# Reshaping a nanobody interface with Ribonuclease 3

The starting design is a 124-residue nanobody modelled against a mostly helical patch of Ribonuclease 3 from Bacillota. All structures and binding outcomes here come from computation, and none is measured.

Target sequence: MKLGILGPKIDELIGVMGIDWTSPELLVTALTHSSYAHENKREPIEHNQRLEFLGDAVLELVISEYLYDRFPTYPEGVLTKMRAGIVCESSLASVARAMNLGQYILMGKGEERSGGRNRPSILADAMEAIFGAVYLDQGLETTKLFIINTLSEQISKVVAKGGQTGDYKTELQELVQQKADNTLTYAIIGEEGPDHNKVFTAGVYCHGKIWGVGKGRTKKEAEQAAAHDALEKIKNGYNVLSKGE

Starting nanobody: QVQLQQSGGGLVQAGGSLRLSCAASGRDFYALSMGWFRQAPGKEREFVGGIGALKNKTTYADSVRGRFTISRDDAKATVYLQMNSLKPEDTAVYYCATARRLRVVTDESEYKIWGQGTQVTVSS

Folding the sequences together gives this model.
């Protein structure tokens, strides 16, 4: 057993996690980056990639069940978008940084010199591996509590945005259909910047008149911004819904 | 954002009982540890007891052990402080709070969201 590699450090992390580990060597495995394992070929040590594989599935299940129960009236597309925001690399890396997780990761000297302890992908992968390790050690019930507790801030951020934040195209369509048989048309009316960092400008039209304009880094984002602009104008009494005119 | 709304409290004679309630506005309350603190006039706020998320394990300060009981109702998102055999020294403003921990912590700095406080007065 290799607990001695992390020794007193791993006890500190265990204390913060609040998990009564049965097999704390699983936590050491979850903290072992492949670069460390490759540098120690004389004494093979398992790296965290298989735990990450399992943890990804466990994380998806737990967050999916949470959102399903929490928001019974939300359609699956909204739930999928909310889940993506909660479990994405940047979200997991943010949580890992709040735990100072990078200091506990075993990694090769080359990886460490290149800044691996702060790399979002390494941090996120370690978080998923930890979820996998907790699942193997403690079972699903404890893992659900640990995931929800650990991601509580990220969940709150996504929930505060309402999940429907940015689905203004659907909202605008519903509004115009209430009043008449109006048809909305979206068009990309401009683009700027280099191919790898383009900004698109979209317009939304009804009866040939432009109702809103928006920008985004993808065409879909630009269209959502255009719909949002039109909705804000309608709320402020701007006469975009003039009948027969 | 989670908000905590306290209720209960008031005036009671020594030897009596009171139950304080702390209702959370969020549904994630079951994954958080909850703590009770109190502050008597002119004194520092002190930990009274708490309840963790794992197996609802409770922890109490020595001064209240055996007299106070903490429980939680996840369906109502509410934590209770049952105070029995009350003494004049229990007179204080009582606060509930949450920490982002699975286990009870006694360090006040770990608690980020606090209830408004509830006055408990125990007369001789």
């Amino acid at each position: 057993m290799k607990l001695g590699i992390l020794g007193p450090k791993i006890d500190e992390l265990i204390g913060v996690m609040g998990i009564d580990w049965t097999s704390p060597e699983l936590l050491v495995t979850a903290l072992t980056h492949s670069s460390y394992a490759h540098e120690n070929k004389r004494e093979p040590i398992e790296h965290n990639q298989r735990l990450e594989f399992l943890g990804d599935a466990v994380l998806e299940l737990v967050i999916s069940e949470y959102l399903y129960d929490r928001f019974p009236t939300y359609p699956e597309g909204v739930l999928t978008k909310m889940r993506a925001g909660i479990v994405c690399e940047s979200s997991l890396a943010s949580v890992a940084r709040a735990m100072n997780l990078g200091q506990y990761i075993l990694m090769g000297k080359g990886e460490e010199r290149s800044g691996g302890r702060n790399r979002p992908s390494i941090l996120a992968d370690a978080m998923e591996a930890i979820f996998g390790a907790v699942y193997l050690d403690q079972g699903l019930e404890t893992t659900k509590l640990f995931i929800i507790n650990t991601l509580s801030e990220q969940i709150s951020k996504v929930v505060a945005k309402g999940g429907q934040t940015g689905d203004y195209k659907t909202e605008l369509q519903e509004l115009v259909q209430q009043k008449a048989d109006n048809t909305l048309t979206y068009a990309i009316i401009g683009e700027e910047g280099p191919d790898h960092n383009k900004v698109f400008t979209a317009g939304v039209y009804c009866h040939g008149k432009i109702w809103g304009v928006g920008k985004g880094r993808t065409k879909k984002e630009a269209e959502q911004a255009a719909a949002h602009d039109a909705l804000e104008k309608i709320k402020n009494g701007y006469n975009v819904l003039s009948k027969g005119e | 954002q989670v908000q905590l709304q306290q209720s209960g409290g008031g005036l009671v004679q020594a030897g009596g009982s009171l139950r304080l309630s702390c209702a959370a506005s969020g549904r994630d309350f079951y994954a958080l540890s909850m703590g009770w603190f109190r502050q008597a006039p002119g004194k520092e706020r002190e930990f009274v007891g708490g309840i963790g998320a794992l197996k609802n394990k409770t922890t109490y300060a020595d001064s209240v052990r055996g007299r106070f009981t903490i429980s939680r109702d996840d369906a109502k998102a509410t934590v209770y402080l049952q105070m029995n055999s009350l003494k004049p020294e229990d007179t204080a403003v009582y606060y509930c709070a949450t920490a982002r921990r699975l286990r009870v912590v006694t360090d006040e700095s770990e608690y980020k969201i606090w209830g408004q406080g509830t006055q408990v007065t125990v007369s001789s």

Numbering runs sequentially along each chain, without an antibody scheme. In the binder's CDR1 loop, R27 rests against target R70, D28 hydrogen-bonds to target Y66, and Y30 and A31 lie along the target helix bearing L145, I148 and N149. In CDR3, R100 meets target S152, R101 hydrogen-bonds to the backbone of target V16, and L102 nestles against target L145, F146 and N149. Binder R103 reaches a target loop at G18 and D20.

## 1. L102Y

Q: What happens when tyrosine replaces L102 in CDR3?

A: Predicted affinity decreases. Leucine fits against target L145, F146 and N149, whereas the tyrosine variant cannot be placed reliably. Its larger ring and hydroxyl may suit this mostly nonpolar spot poorly. The starting design remains the running best.

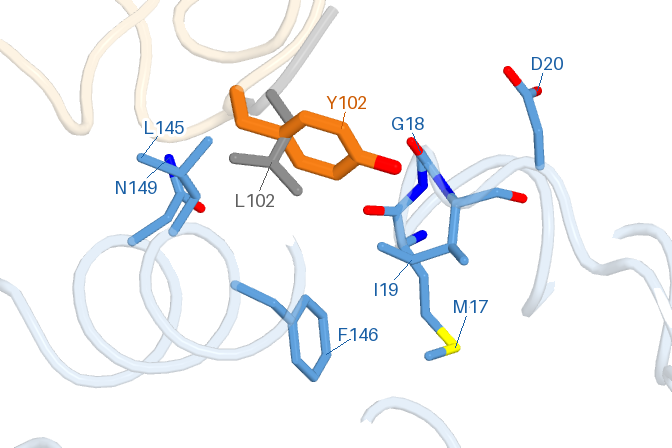
L102Y overlaid on the earlier pose, with the old side chain gray, the new one orange and target residues, including L145, F146 and N149, blue. These views use one predicted model apiece and draw its polar contacts as dashes; a bond that most other predictions lack is treated as absent in the text.

## 2. R27L

Q: How does leucine fare in place of R27 in CDR1?

A: The modelled interaction gets stronger, making this variant the running best. Arginine lies against target R70, while leucine has no lasting contact, so relief of repulsion between positive charges is a plausible cause. Elsewhere, binder framework residue A75 gains a backbone hydrogen bond to target H196, and binder R101 loses its bond to target V16.

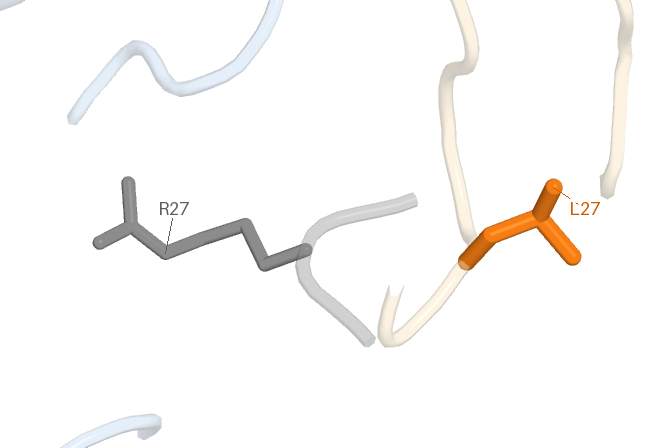
R27L, with the old binder overlaid on the new pose and no target residue near enough to draw.

## 3. L32E

Q: What if CDR1's L32 becomes glutamate?

A: Predicted affinity is about the same, and the replacement is not kept. Both side chains only graze target N149, which may explain why the added charge matters little. The bond from binder A75 to target H196 disappears at no evident cost.

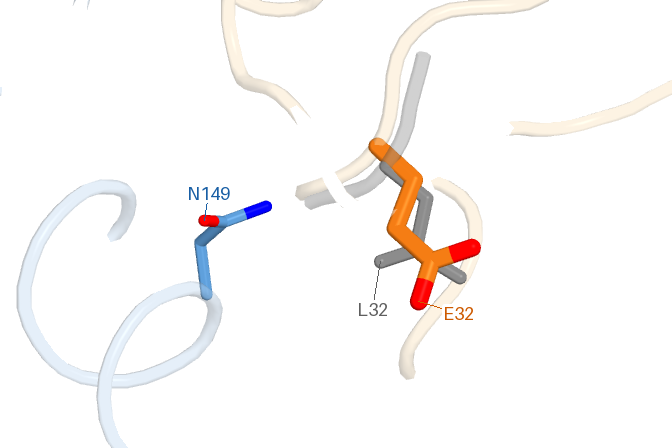
L32E beside target N149.

## 4. R101V

Q: What does valine do in place of R101 in CDR3?

A: The modelled interaction gets weaker, so R101 stays. Arginine brushes target V16 and N149, while the shorter valine brushes only N149, and binder A75 loses its bond to target H196. Such light contacts explain little, though a side chain branching near the backbone may disturb the loop.

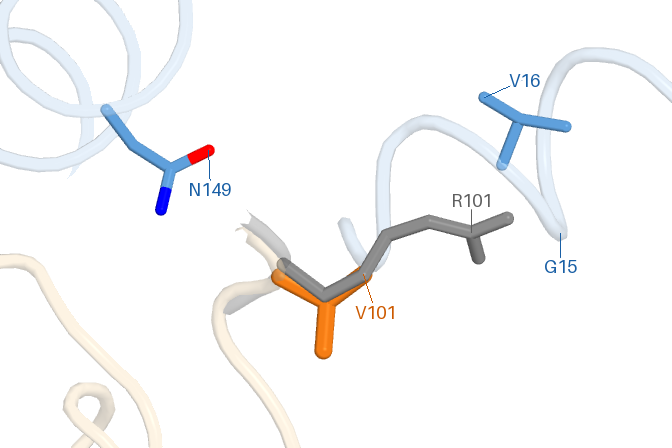
R101V near target G15, V16 and N149.

## 5. R100E

Q: What follows from reversing a CDR3 charge with R100E?

A: Predicted affinity decreases, and the variant is set aside. Arginine skims target N149 and S152, whereas glutamate hydrogen-bonds to S152. Binder D28 also gains a salt bridge to target R70, while binder A75 loses its bond to target H196. An acid near target E153 may cost more than the new bonds return.

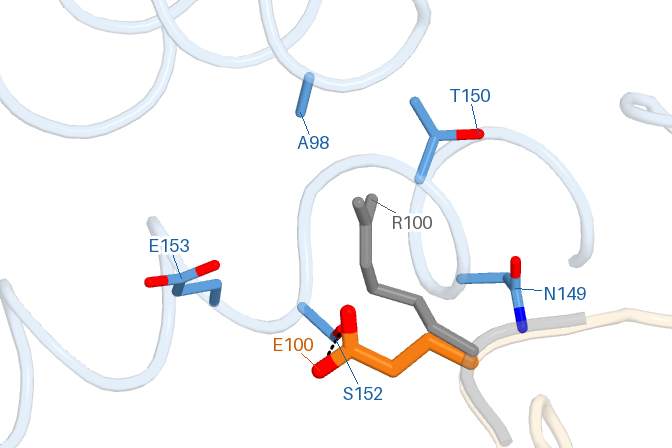
R100E with target N149, T150, S152 and E153.

## 6. L102I

Q: How does leucine's isomer, isoleucine, compare at binder position 102?

A: The modelled interaction gets much weaker, so leucine stays. Its fit against target L145, F146 and N149 gives way to an uncertain binding pose. Size and hydrophobicity hardly change, which suggests that the position of the branch matters.

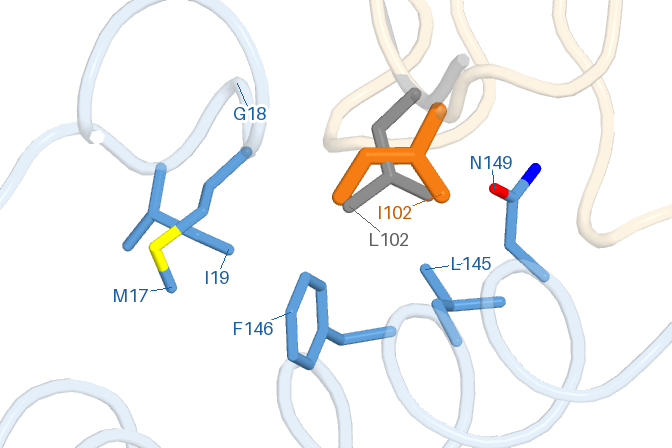
L102I among target residues including L145, F146 and N149.

## 7. A31V

Q: What comes of enlarging A31 in CDR1 to valine?

A: Predicted affinity holds roughly level, and alanine is retained. Valine preserves alanine's contact with target I148 and backbone hydrogen bond to target N149, and adds packing against L145 and N149 on that helix. Binder A75 loses its bond to target H196. There seems to be room here, but little reward for filling it.

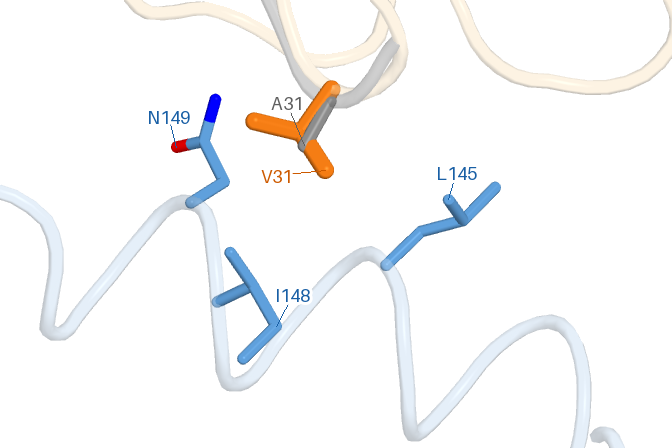
A31V beside target L145, I148 and N149.

## 8. L102Y

Q: How does the binder's L102Y replacement fare with R27L in place?

A: Predicted affinity decreases sharply, leaving the running best unchanged. Leucine sits against target L145, F146 and N149, and tyrosine again yields no dependable pose. The ring appears to be a poor match in either background.

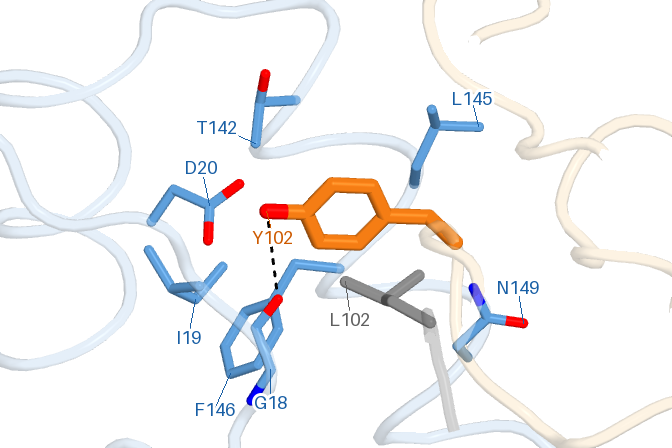
L102Y with target residues including G18, T142, L145, F146 and N149.

## 9. R103L

Q: What if leucine takes the place of R103 in CDR3?

A: The modelled interaction gets weaker, and the variant is dropped. Arginine lies against target G18, hydrogen-bonds to its backbone and forms a salt bridge with target D20. With leucine, the binder's placement is uncertain. A purely nonpolar side chain may be ill suited to this polar stretch of target loop.

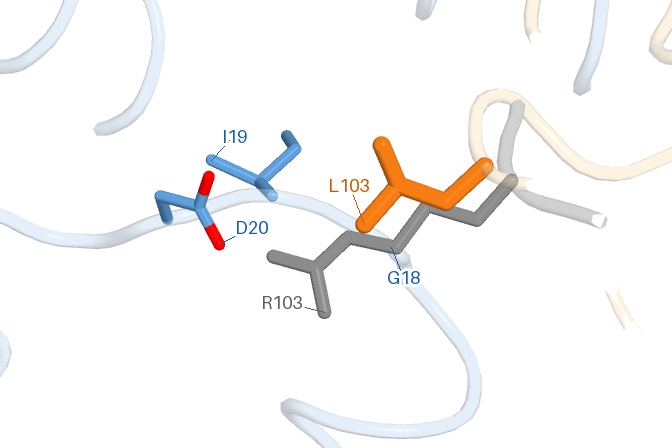
R103L beside target G18, I19 and D20.

## 10. L102P

Q: What is the effect of proline in place of binder L102?

A: A large decrease in predicted affinity follows, so L102 remains. No trustworthy pose replaces its packing with target L145, F146 and N149. Proline has less reach and constrains the backbone, and either property could spoil the fit.

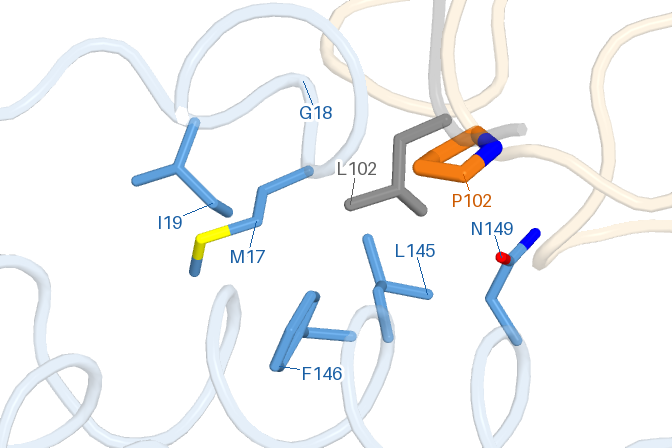
L102P overlaid on the earlier pose, near target residues including L145, F146 and N149.

## 11. L54F

Q: How does the design respond when L54 in CDR2 becomes phenylalanine?

A: The modelled interaction gets far weaker, and leucine is kept. L54 leans on target L145, while the phenylalanine variant has no well-defined placement. Both are hydrophobic, so the bulk or rigidity of the ring is the likelier problem.

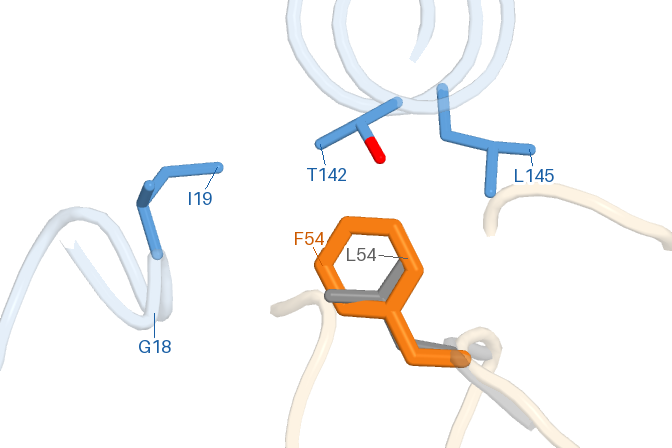
L54F with target G18, I19, T142 and L145.

## 12. Y30E

Q: What happens when glutamate replaces Y30 in CDR1?

A: Predicted affinity increases greatly, and Y30E joins R27L in the running best. Glutamate keeps tyrosine's contact with target L145 and adds a salt bridge to target R70. Binder D28 now pairs with R70 too, while binder A75 loses its bond to target H196. The gain probably comes from offering that arginine a cluster of negative charge while still covering the nearby leucine.

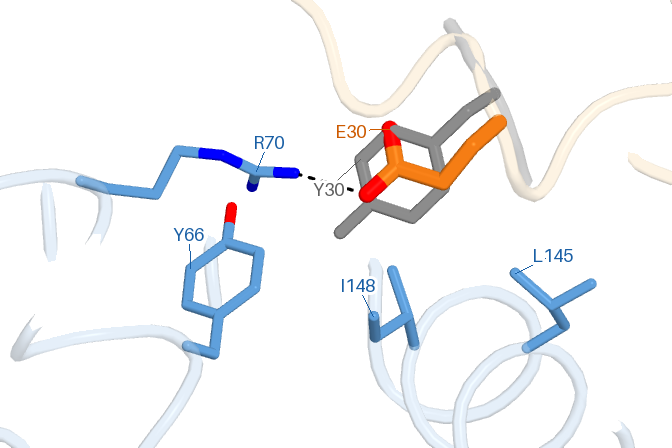
Y30E with target Y66, R70, L145 and I148.

## 13. D28T

Q: How does threonine compare with D28 in CDR1?

A: The modelled interaction gets weaker, so D28 stays. Aspartate lies against target Y66 and I148, hydrogen-bonds to Y66 and forms a salt bridge with target R70. Threonine makes a backbone hydrogen bond to Y66 and touches target I148, S152 and I155. Binder L27 also reaches target V159, and binder R100 pairs with target E153, but these additions apparently do not offset losing the charge beside R70.

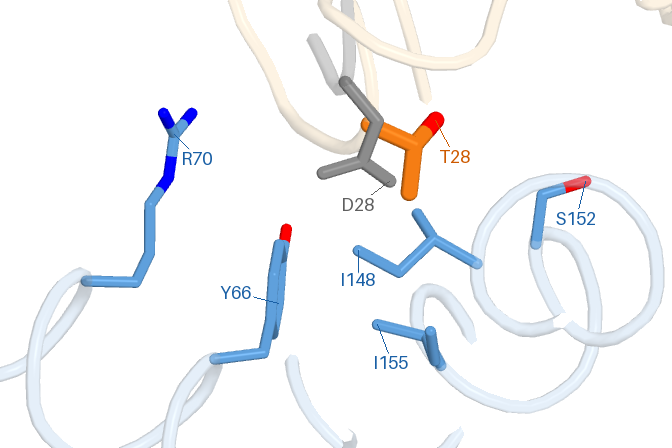
D28T with target Y66, R70, I148, S152 and I155.

## 14. R101P

Q: What does proline do in place of CDR3's R101?

A: Predicted affinity decreases steeply, and the replacement is discarded. Arginine lightly touches target G15, V16 and N149, while proline makes no consistent contact. Binder E30 and L102 both lose their packing with target L145, and binder R103 loses its hydrogen bond to target G18. Proline may reshape the loop enough to unseat other parts of the interface.

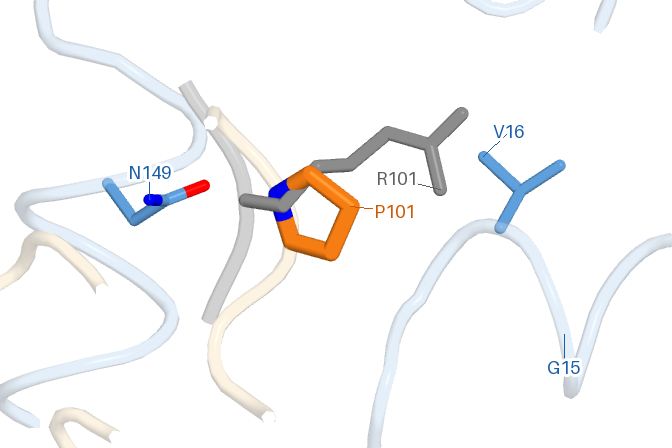
R101P near target G15, V16 and N149.

## 15. L27Q

Q: What if L27 in CDR1 becomes glutamine?

A: The modelled interaction gets much weaker, so leucine carries forward. Leucine only grazes target R70, whereas glutamine hydrogen-bonds to target Y66. These contacts do not explain the result. Since glutamine is also uncharged, charge removal alone seems unlikely to account for the preference for leucine.

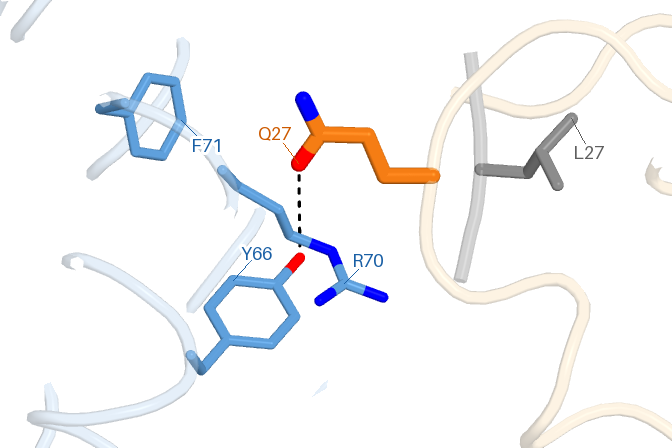
L27Q beside target Y66, R70 and F71.

## 16. R100A

Q: What results from trimming R100 in CDR3 to alanine?

A: Predicted affinity is essentially unchanged, and the running best keeps arginine. Its glancing contacts with target N149, S152 and E153 give way to a backbone hydrogen bond from alanine to N149. The long side chain looks dispensable, so the earlier R100E penalty more likely reflects the added acid than the missing arginine.

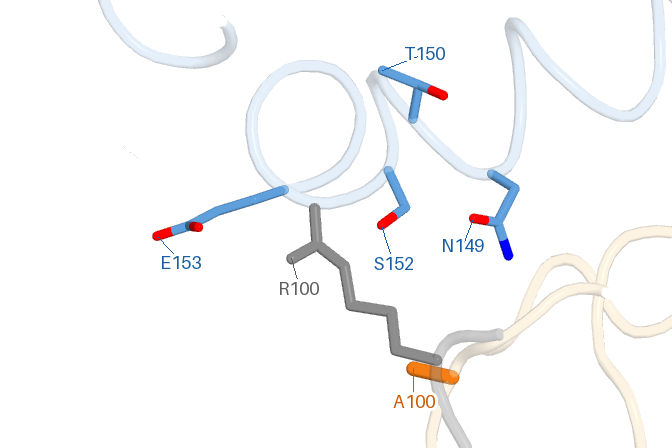
R100A with target N149, T150, S152 and E153.

## 17. R103D

Q: What follows from reversing a CDR3 charge with R103D?

A: Predicted affinity increases, and this variant becomes the running best. Aspartate still rests on target G18, but gives up arginine's hydrogen bond there and its salt bridge with target D20. Binder R101 gains a hydrogen bond to the backbone of target G15. Given leucine's result, a polar side chain may be what matters, with a short one letting the loop settle differently. Charge pairing does not explain the gain.

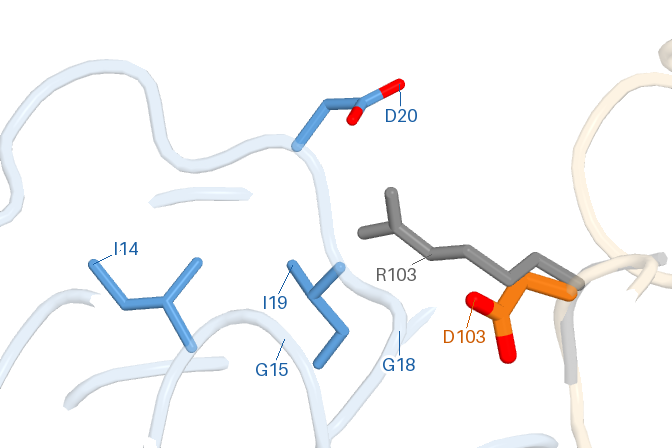
R103D with target I14, G15, G18, I19 and D20.

## The final design and what the target favors

The best design overall carries R27L, Y30E and R103D. Its predicted affinity is far higher than the starting design's, and its interface is modelled with confidence.

Final nanobody: QVQLQQSGGGLVQAGGSLRLSCAASGLDFEALSMGWFRQAPGKEREFVGGIGALKNKTTYADSVRGRFTISRDDAKATVYLQMNSLKPEDTAVYYCATARRLDVVTDESEYKIWGQGTQVTVSS

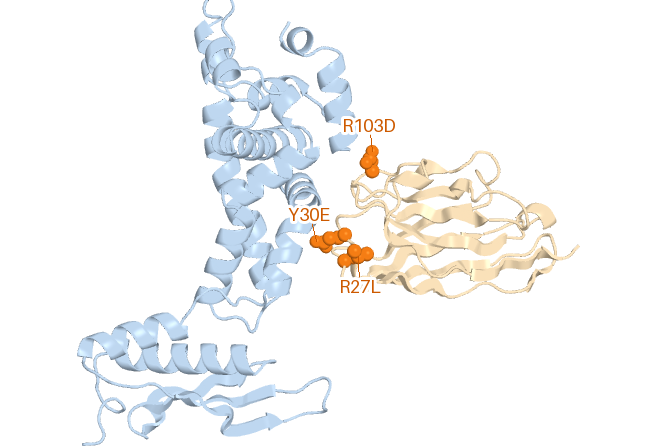
The whole final complex, with the target pale blue, the binder pale orange and the side chains changed by R27L, Y30E and R103D as orange spheres.

The predictions favor a closely fitted nonpolar surface around target L145, which binder E30, A31, L54 and L102 all touch. Leucine is preferred at binder positions 54 and 102. Position 31 accepts alanine or valine, with its backbone bonding to target N149.

Near target Y66 and R70, they favor acids at binder positions 28 and 30. In the final model D28 keeps its salt bridge to R70, while E30 retains only its packing. Leucine is the best residue tried at binder position 27, despite making little contact.

In CDR3, they favor aspartate at 103 against target G18 and arginine at 101, reaching the backbone of target G15. Position 100 bonds to target N149 through its backbone and tolerates alanine.

On the binder, the predictions argue against the aromatic replacements at 54 and 102, isoleucine or proline at 102, valine or proline at 101, glutamate at 100, leucine at 103, threonine at 28 and glutamine at 27. An extra hydrogen bond or wider contact does not by itself ensure stronger predicted binding.